# Nanobody recognition of a bacterial antibiotic biosynthesis monooxygenase

The target is a bacterial antibiotic biosynthesis monooxygenase: MIHVTATAYIVKGRRQEFIREFNANIPNVLTEKGCIQYIPTVDLVSGIERQIPPEEDTVVIIEQWKTIEDLEKHLVAPHMLEYRERVKDLVRSAELRITTSQLNSENA

The starting binder is a nanobody, numbered sequentially along its chain: QVQLQESGGGLVQPGGSLRLSCAASGTTEPLGLAGWYRQAPGKERELVASIVLHGYAGYAESVEGRFTISRDNVKNTLYLQMNSLKPEDTAMYYCRDERTGSWGQGTQVTVSS

Predicted starting complex, target first:
């Protein structure tokens, strides 16, 4: 079980445009083998002390994949290449945190 | 710092073939997600092919079936085999390390009779 937190840093003022393009691609991603979760989120102002400062030009994508192989195939799927072209002028940079579940792990 | 150097471009007749290479240096680890892009005169740079560390590959519709991306993780080198070349494939070709955003300097491919 693979968990991905993908942070996209968006060009100022264009976050809603990015979210529209992202949402348009979600049905394609949800049909991929091993895709369990694929959700765009934005920072919520919570008042919780340890929350890092909320950012207006950031989208955090919450993903879950059965295997690392499924995630790798996702990155080169035809709809993902098309998606990257559609958003190329909207995204300044992105970073991924890729983690594996330790649930019920005795020897992790 | 990752440095990328393309080679293998040249002049070729329509229907011909070329194999491009992109050597990565400045790192001991293989590149992760990487790709080949091209830029024709007066046009924006466009993604042609992409490949993950373990060899799964994807292609732009315009080149699928004619181009093959591959990699040698020991030599840390990307390849683009281009077959059945058309005048429309004329462009400067660049490799890119998608993790760092690093680009090579490019290699010219010209398809002309």
């Amino acid at each position: 079980m693979i968990h991905v937190t993908a942070t996209a840093y968006i060009v100022k003022g264009r976050r809603q445009e990015f979210i529209r393009e992202f949402n348009a691609n979600i049905p394609n991603v949800l049909t991929e083998k091993g895709c369990i979760q694929y959700i765009p989120t934005v920072d919520l102002v919570s008042g919780i002390e340890r929350q890092i400062p909320p950012e207006e030009d950031t989208v955090v994508i919450i993903e879950q994949w059965k295997t690392i192989e499924d995630l790798e195939k996702h990155l080169v799927a035809p709809h993902m290449l098309e998606y990257r072209e559609r958003v190329k002028d909207l995204v300044r940079s992105a970073e991924l945190r890729i983690t594996t579940s330790q649930l019920n792990s005795e020897n992790a | 710092q990752v440095q990328l150097q393309e080679s293998g471009g040249g002049l070729v007749q329509p229907g011909g073939s070329l194999r491009l290479s992109c050597a990565a240096s400045g790192t001991t680890e293989p590149l992760g997600l990487a790709g080949w892009y091209r830029q024709a005169p007066g046009k924006e740079r466009e993604l042609v092919a992409s490949i993950v560390l373990h060899g799964y590959a994807g292609y732009a519709e315009s080149v699928e079936g004619r181009f093959t991306i591959s990699r040698d993780n020991v030599k840390n080198t990307l390849y683009l085999q281009m077959n059945s070349l058309k005048p429309e494939d004329t462009a400067m070709y660049y490799c890119r390390d998608e993790r760092t955003g690093s680009w090579g300097q490019g290699t010219q491919v010209t398809v002309s009779s």

Every structure and binding outcome described here is a computational prediction, not a measurement.

## Trial 1: L53W

With L53W in CDR2, the binder is predicted to bind more weakly than the starting design. The leucine only grazes the target's E72, and the tryptophan variant cannot be placed reliably on the target. The large indole may be hard to accommodate in this loop, though no contact shows why. L53 stays.

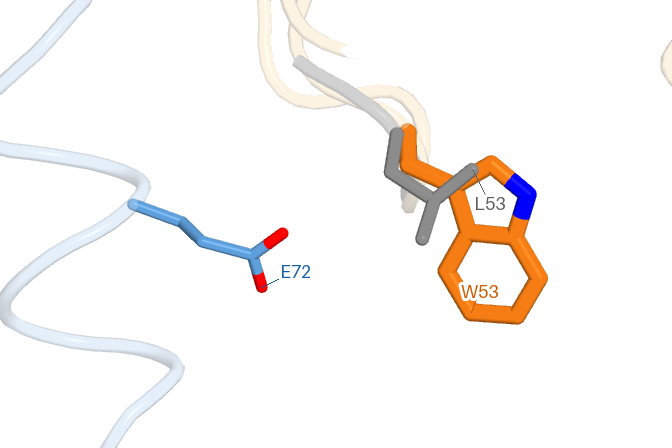
L53W beside the target's E72, with the old side chain gray, the new one orange and target residues blue. Each close-up shows one of several predicted models, with close polar atoms joined by dashes; the discussion ignores those that don't recur across predictions.

## Trial 2: S50Y

S50Y, also in CDR2, makes the modelled interaction much weaker. The serine hydrogen-bonds to the target's R84, whereas the tyrosine variant has no dependable binding position. Tyrosine retains a hydroxyl but carries it at the end of a rigid ring, which probably needs more room than the site offers. The starting design remains the running best.

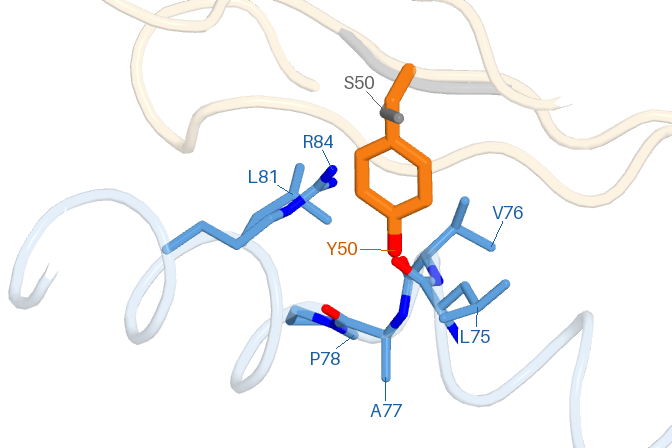
S50Y overlaid on the earlier design's pose, near the target's L75, V76, L81 and R84.

## Trial 3: G58L

The CDR2 mutation G58L comes out far behind in the prediction. The glycine lightly brushes the target's V76 and L81. Those nonpolar neighbours might seem to invite a leucine, yet the variant settles into no clear arrangement, suggesting that there is little space to fill. Glycine is kept.

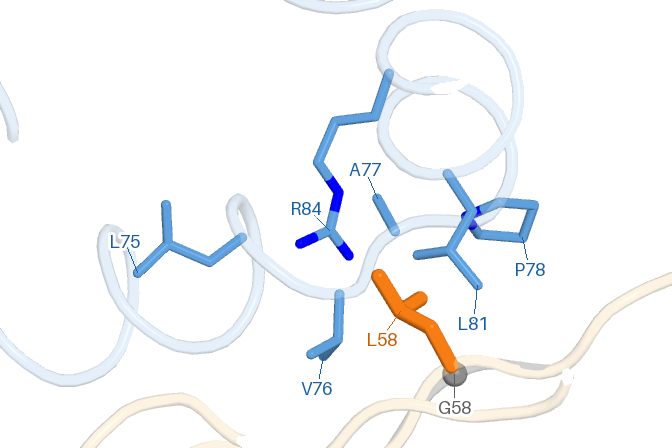
G58L superimposed on the earlier pose, with the target's V76, P78 and L81 among the residues drawn.

## Trial 4: Y59R

Y59R, in CDR2, is predicted to diminish binding. Both side chains make only marginal contact with the target's L81, so the new positive charge gains no partner. Elsewhere, the binder's E61 comes close to the target's E82, and repulsion between these acids may contribute to the loss. The mutation is dropped.

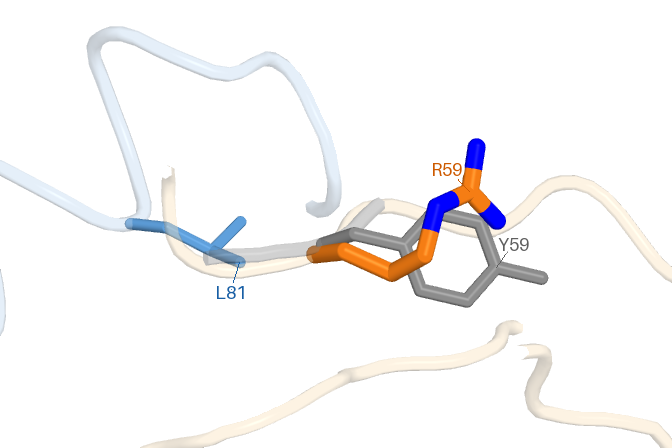
Y59R next to the target's L81.

## Trial 5: S50L

With S50L the binder is predicted to bind more tightly. The serine's hydrogen bond to the target's R84 gives way to leucine packing against V76 and R84. Nonpolar contact apparently outweighs both the lost bond and a new like-charge approach between the binder's R96 and the target's R84. Taken with S50Y, this suggests room for a medium aliphatic side chain but not a long aromatic one. S50L becomes the running best.

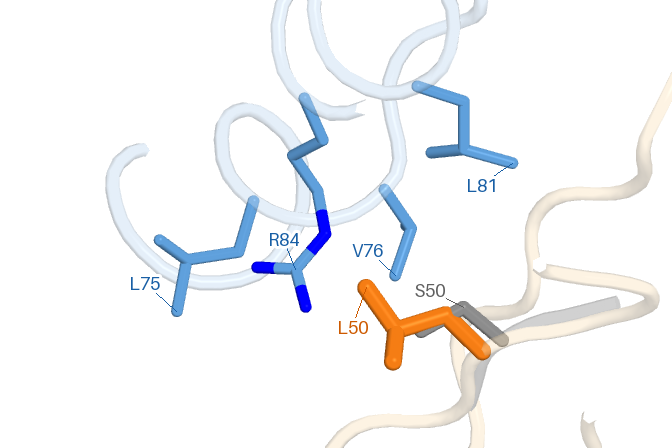
S50L among the target's L75, V76, L81 and R84.

## Trial 6: Y56L

Added to the running best, the CDR2 mutation Y56L is predicted to diminish binding sharply. The tyrosine lies against the target's E69, E72 and K73 and hydrogen-bonds to E69, while the leucine variant's position is uncertain. Leucine has neither a flat ring to cover the carbon stems of these charged residues nor a hydroxyl to meet their tips, and either lack could matter. Y56 stays.

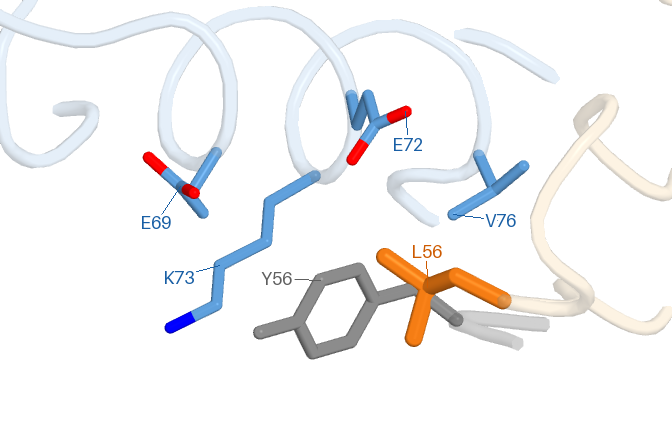
Y56L with the target's E69, E72, K73 and V76.

## Trial 7: G58I

The modelled interaction gets much weaker with G58I. In place of glycine's light touch on the target's V76 and L81, isoleucine brings branching right beside the backbone, and no reliable complex emerges. As with leucine, crowding is a plausible cause. The running best still carries S50L alone.

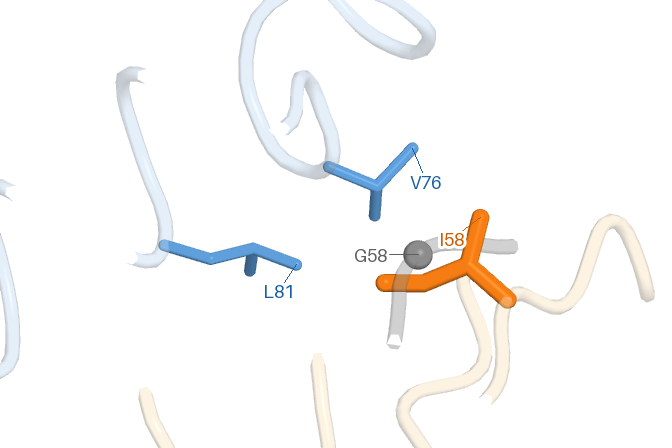
G58I near the target's V76 and L81.

## Trial 8: G58T

G58T also falls far behind in the prediction. Threonine is smaller and more polar than isoleucine, but this variant too lacks a well-defined position at the target's V76 and L81. Even a modest side chain may be too much here, so G58 is retained.

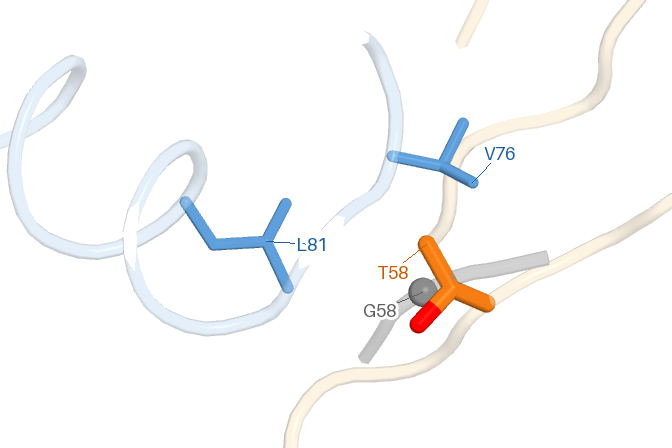
G58T alongside the target's V76 and L81.

## Trial 9: A57R

The binder carrying A57R in CDR2 is predicted to bind much more weakly. Arginine, like alanine, only skims the target's V76, and the losses appear elsewhere. The binder's L50 stops packing against V76, and its Y56 loses the hydrogen bond to the target's E69. The mutation seems to unsettle its neighbours while adding nothing itself, and it is discarded.

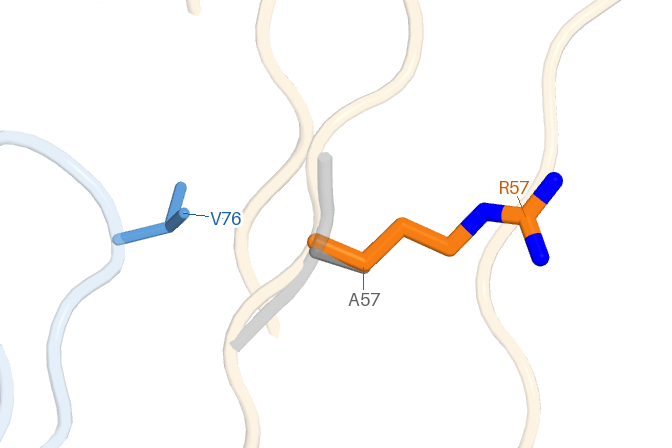
A57R beside the target's V76.

## Trial 10: I51D

I51D, in CDR2, makes the modelled interaction far weaker. The isoleucine has little contact with the target, just a graze of V76, yet the aspartate variant cannot be positioned with confidence. In nanobodies this residue usually points into the domain's core, so a charge here may undermine the support for CDR2. I51 is kept.

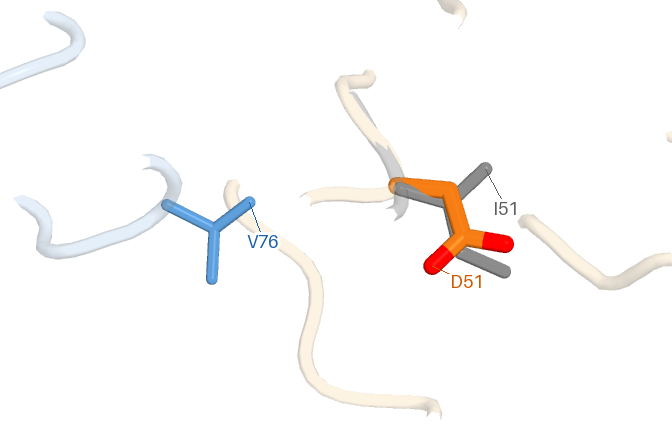
I51D laid onto the earlier design's pose, near the target's V76.

## Trial 11: L33Q

In CDR1, L33Q is predicted to diminish binding greatly. Leucine packs against the target's L75, which the polar glutamine hardly reaches. The binder's L50 also loses its packing on the target's R84, its V52 loses L75, and its E61 approaches the target's like-charged E82. L33 appears to hold a cluster of contacts together, and it stays.

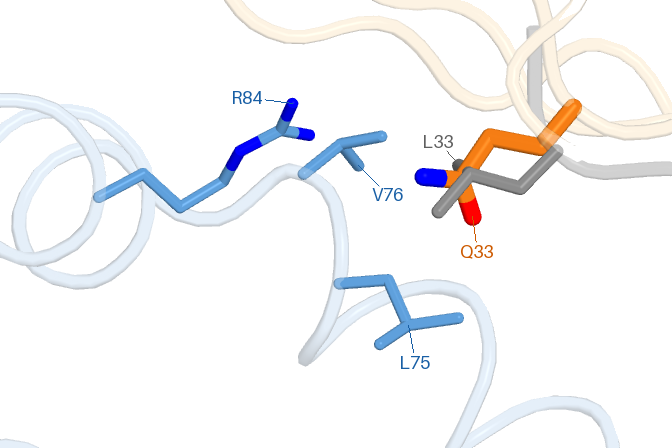
L33Q with the target's L75, V76 and R84.

## Trial 12: G58D

With G58D the binder is predicted to bind far more weakly. Aspartate would put a charge where glycine skirts the target's nonpolar V76 and L81, and no trustworthy arrangement results. Since nonpolar, polar and charged replacements all fare badly, the likely common cause is a need for glycine's small size or backbone freedom. The running best is unchanged.

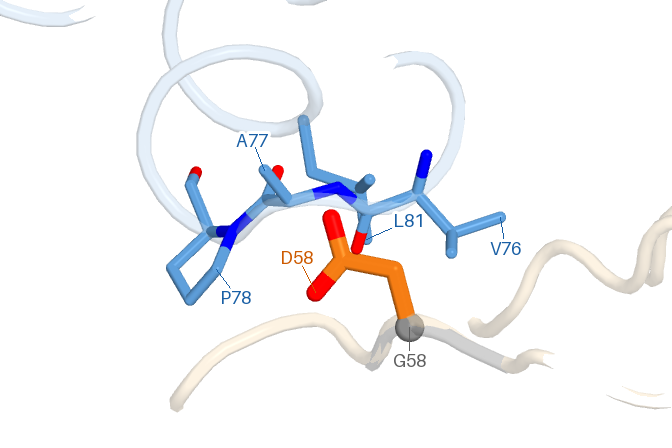
G58D overlaid on the earlier pose, beside the target's V76, A77, P78 and L81.

## Trial 13: A57P

A57P comes out behind in the prediction, though by less than A57R. Proline keeps alanine's faint contact with the target's V76, but the binder's L50 no longer packs on V76, nor its V52 on the target's L75. Both replacements at position 57 cost the L50 contact, suggesting that alanine helps CDR2 sit properly. It is retained.

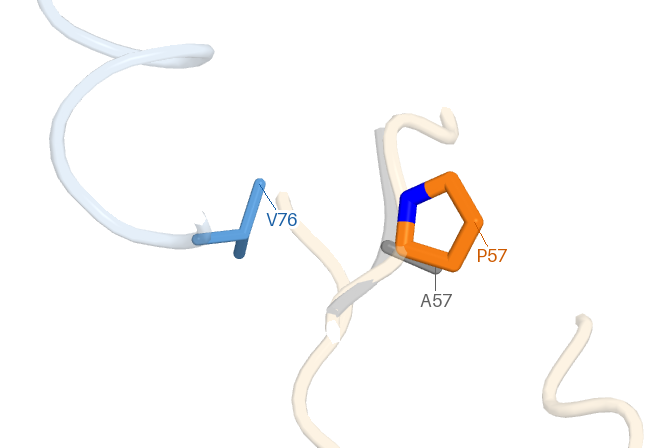
A57P next to the target's V76.

## Trial 14: Y56M

Y56M leaves the modelled interaction much weaker. Tyrosine's packing on the target's E69, E72 and K73 and its hydrogen bond to E69 give way to an uncertain placement. Flexible methionine serves no better than branched leucine, so hydrophobicity alone seems insufficient, although these trials do not separate the ring's role from the hydroxyl's. Y56 remains.

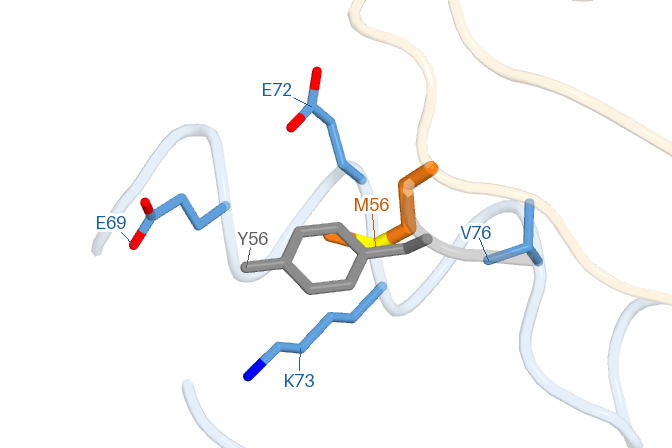
Y56M facing the target's E69, E72, K73 and V76.

## Trial 15: V52S

The CDR2 mutation V52S is predicted to boost binding. Valine packs against the target's E72 and L75. Serine gives up L75 but stays against E72 and adds a hydrogen bond to it. A small donor probably suits the nearby carboxylate better than valine's methyl groups do. V52S joins S50L in the running best.

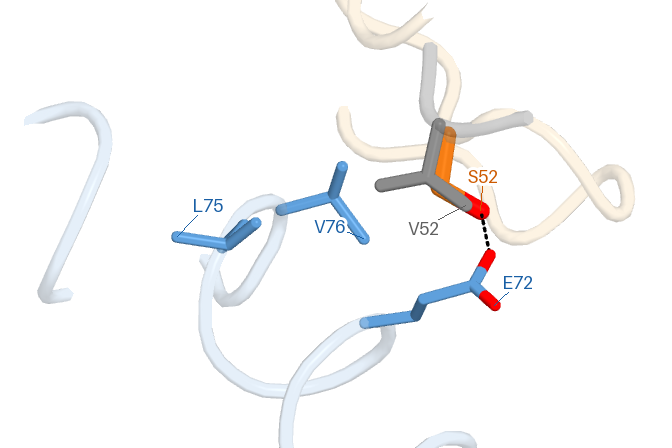
V52S with the target's E72, L75 and V76.

## Trial 16: H54R

H54R, in CDR2, makes the modelled interaction stronger. Histidine packs on the target's E72 and hydrogen-bonds to it, with a backbone hydrogen bond as well. Arginine keeps the backbone bond, forms salt bridges with both E69 and E72, and packs along I68, E69 and E72. The binder's L50 also gains packing on the target's L81. Arginine's reach and positive charge seem well matched to this pair of acids, and H54R is carried forward.

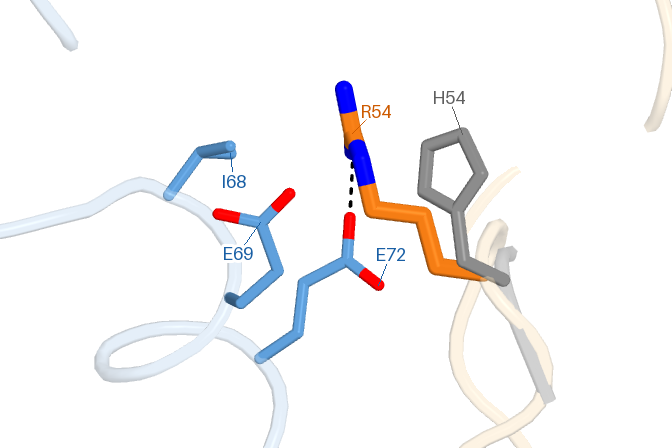
H54R beside the target's I68, E69 and E72.

## Trial 17: L33W

L33W comes out far behind the running best in the prediction. Tryptophan extends leucine's packing on the target's L75 to E72 and V76 as well. However, the binder's L50 loses the target's L81, its R54 loses the backbone hydrogen bond to E72, and its E61 nears the target's acidic E82. The bulky ring probably wins its own contacts by displacing better ones, so L33 stays.

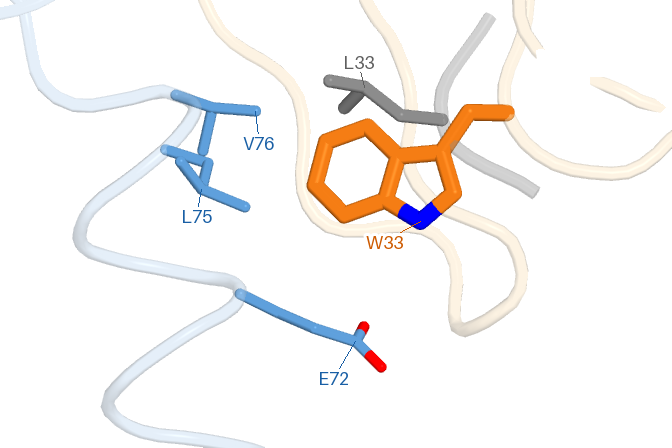
L33W with the target's E72, L75 and V76.

## What the target wants from a binder

The best design overall carries S50L/V52S/H54R and is predicted to bind much more tightly than the starting design, with a confidently modelled interface.

Its sequence is: QVQLQESGGGLVQPGGSLRLSCAASGTTEPLGLAGWYRQAPGKERELVALISLRGYAGYAESVEGRFTISRDNVKNTLYLQMNSLKPEDTAMYYCRDERTGSWGQGTQVTVSS

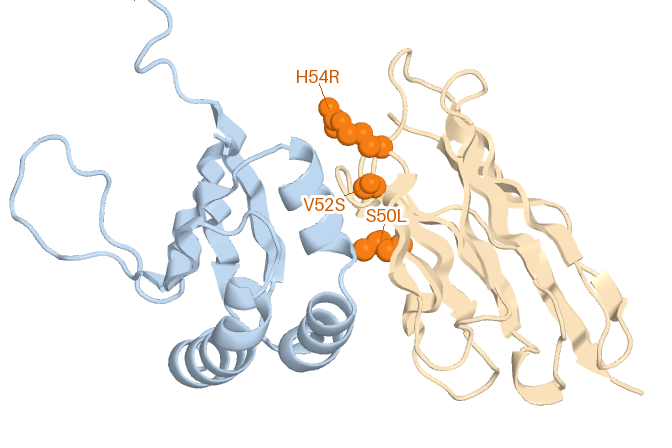
The whole final complex, with the target pale blue, the binder pale orange and the side chains that differ from the start as orange spheres.

The site is helical, and the predictions favor matching its parts separately. At the target's acidic E69 and E72, they favor a long cation at binder position 54 and a small hydrogen-bond donor at 52. Tyrosine is preferred at 56, where it covers the target's E69, E72 and K73, even though its hydrogen bond is absent from the final model.

On the nonpolar patch, the predictions favor medium aliphatic side chains: binder L33 against the target's L75, and binder L50 against V76 and L81, which the framework's L47 also touches. At the target's basic residues, R84 meets the binder's Y37 through a hydrogen bond and E98 through a salt bridge, while K88 pairs with the binder's E44. The binder's R96 remains near the like-charged R84. These framework and CDR3 contacts are not tested by mutation.

The predictions disfavor bulky aromatics at binder positions 33, 50 and 53, a polar amide at 33, a charge at 51 or 59 of the kinds tried, and aliphatic substitutes for Y56. They favor leaving A57 and G58 alone, since these small residues touch the target only lightly yet seem to let the rest of CDR2 lie against it.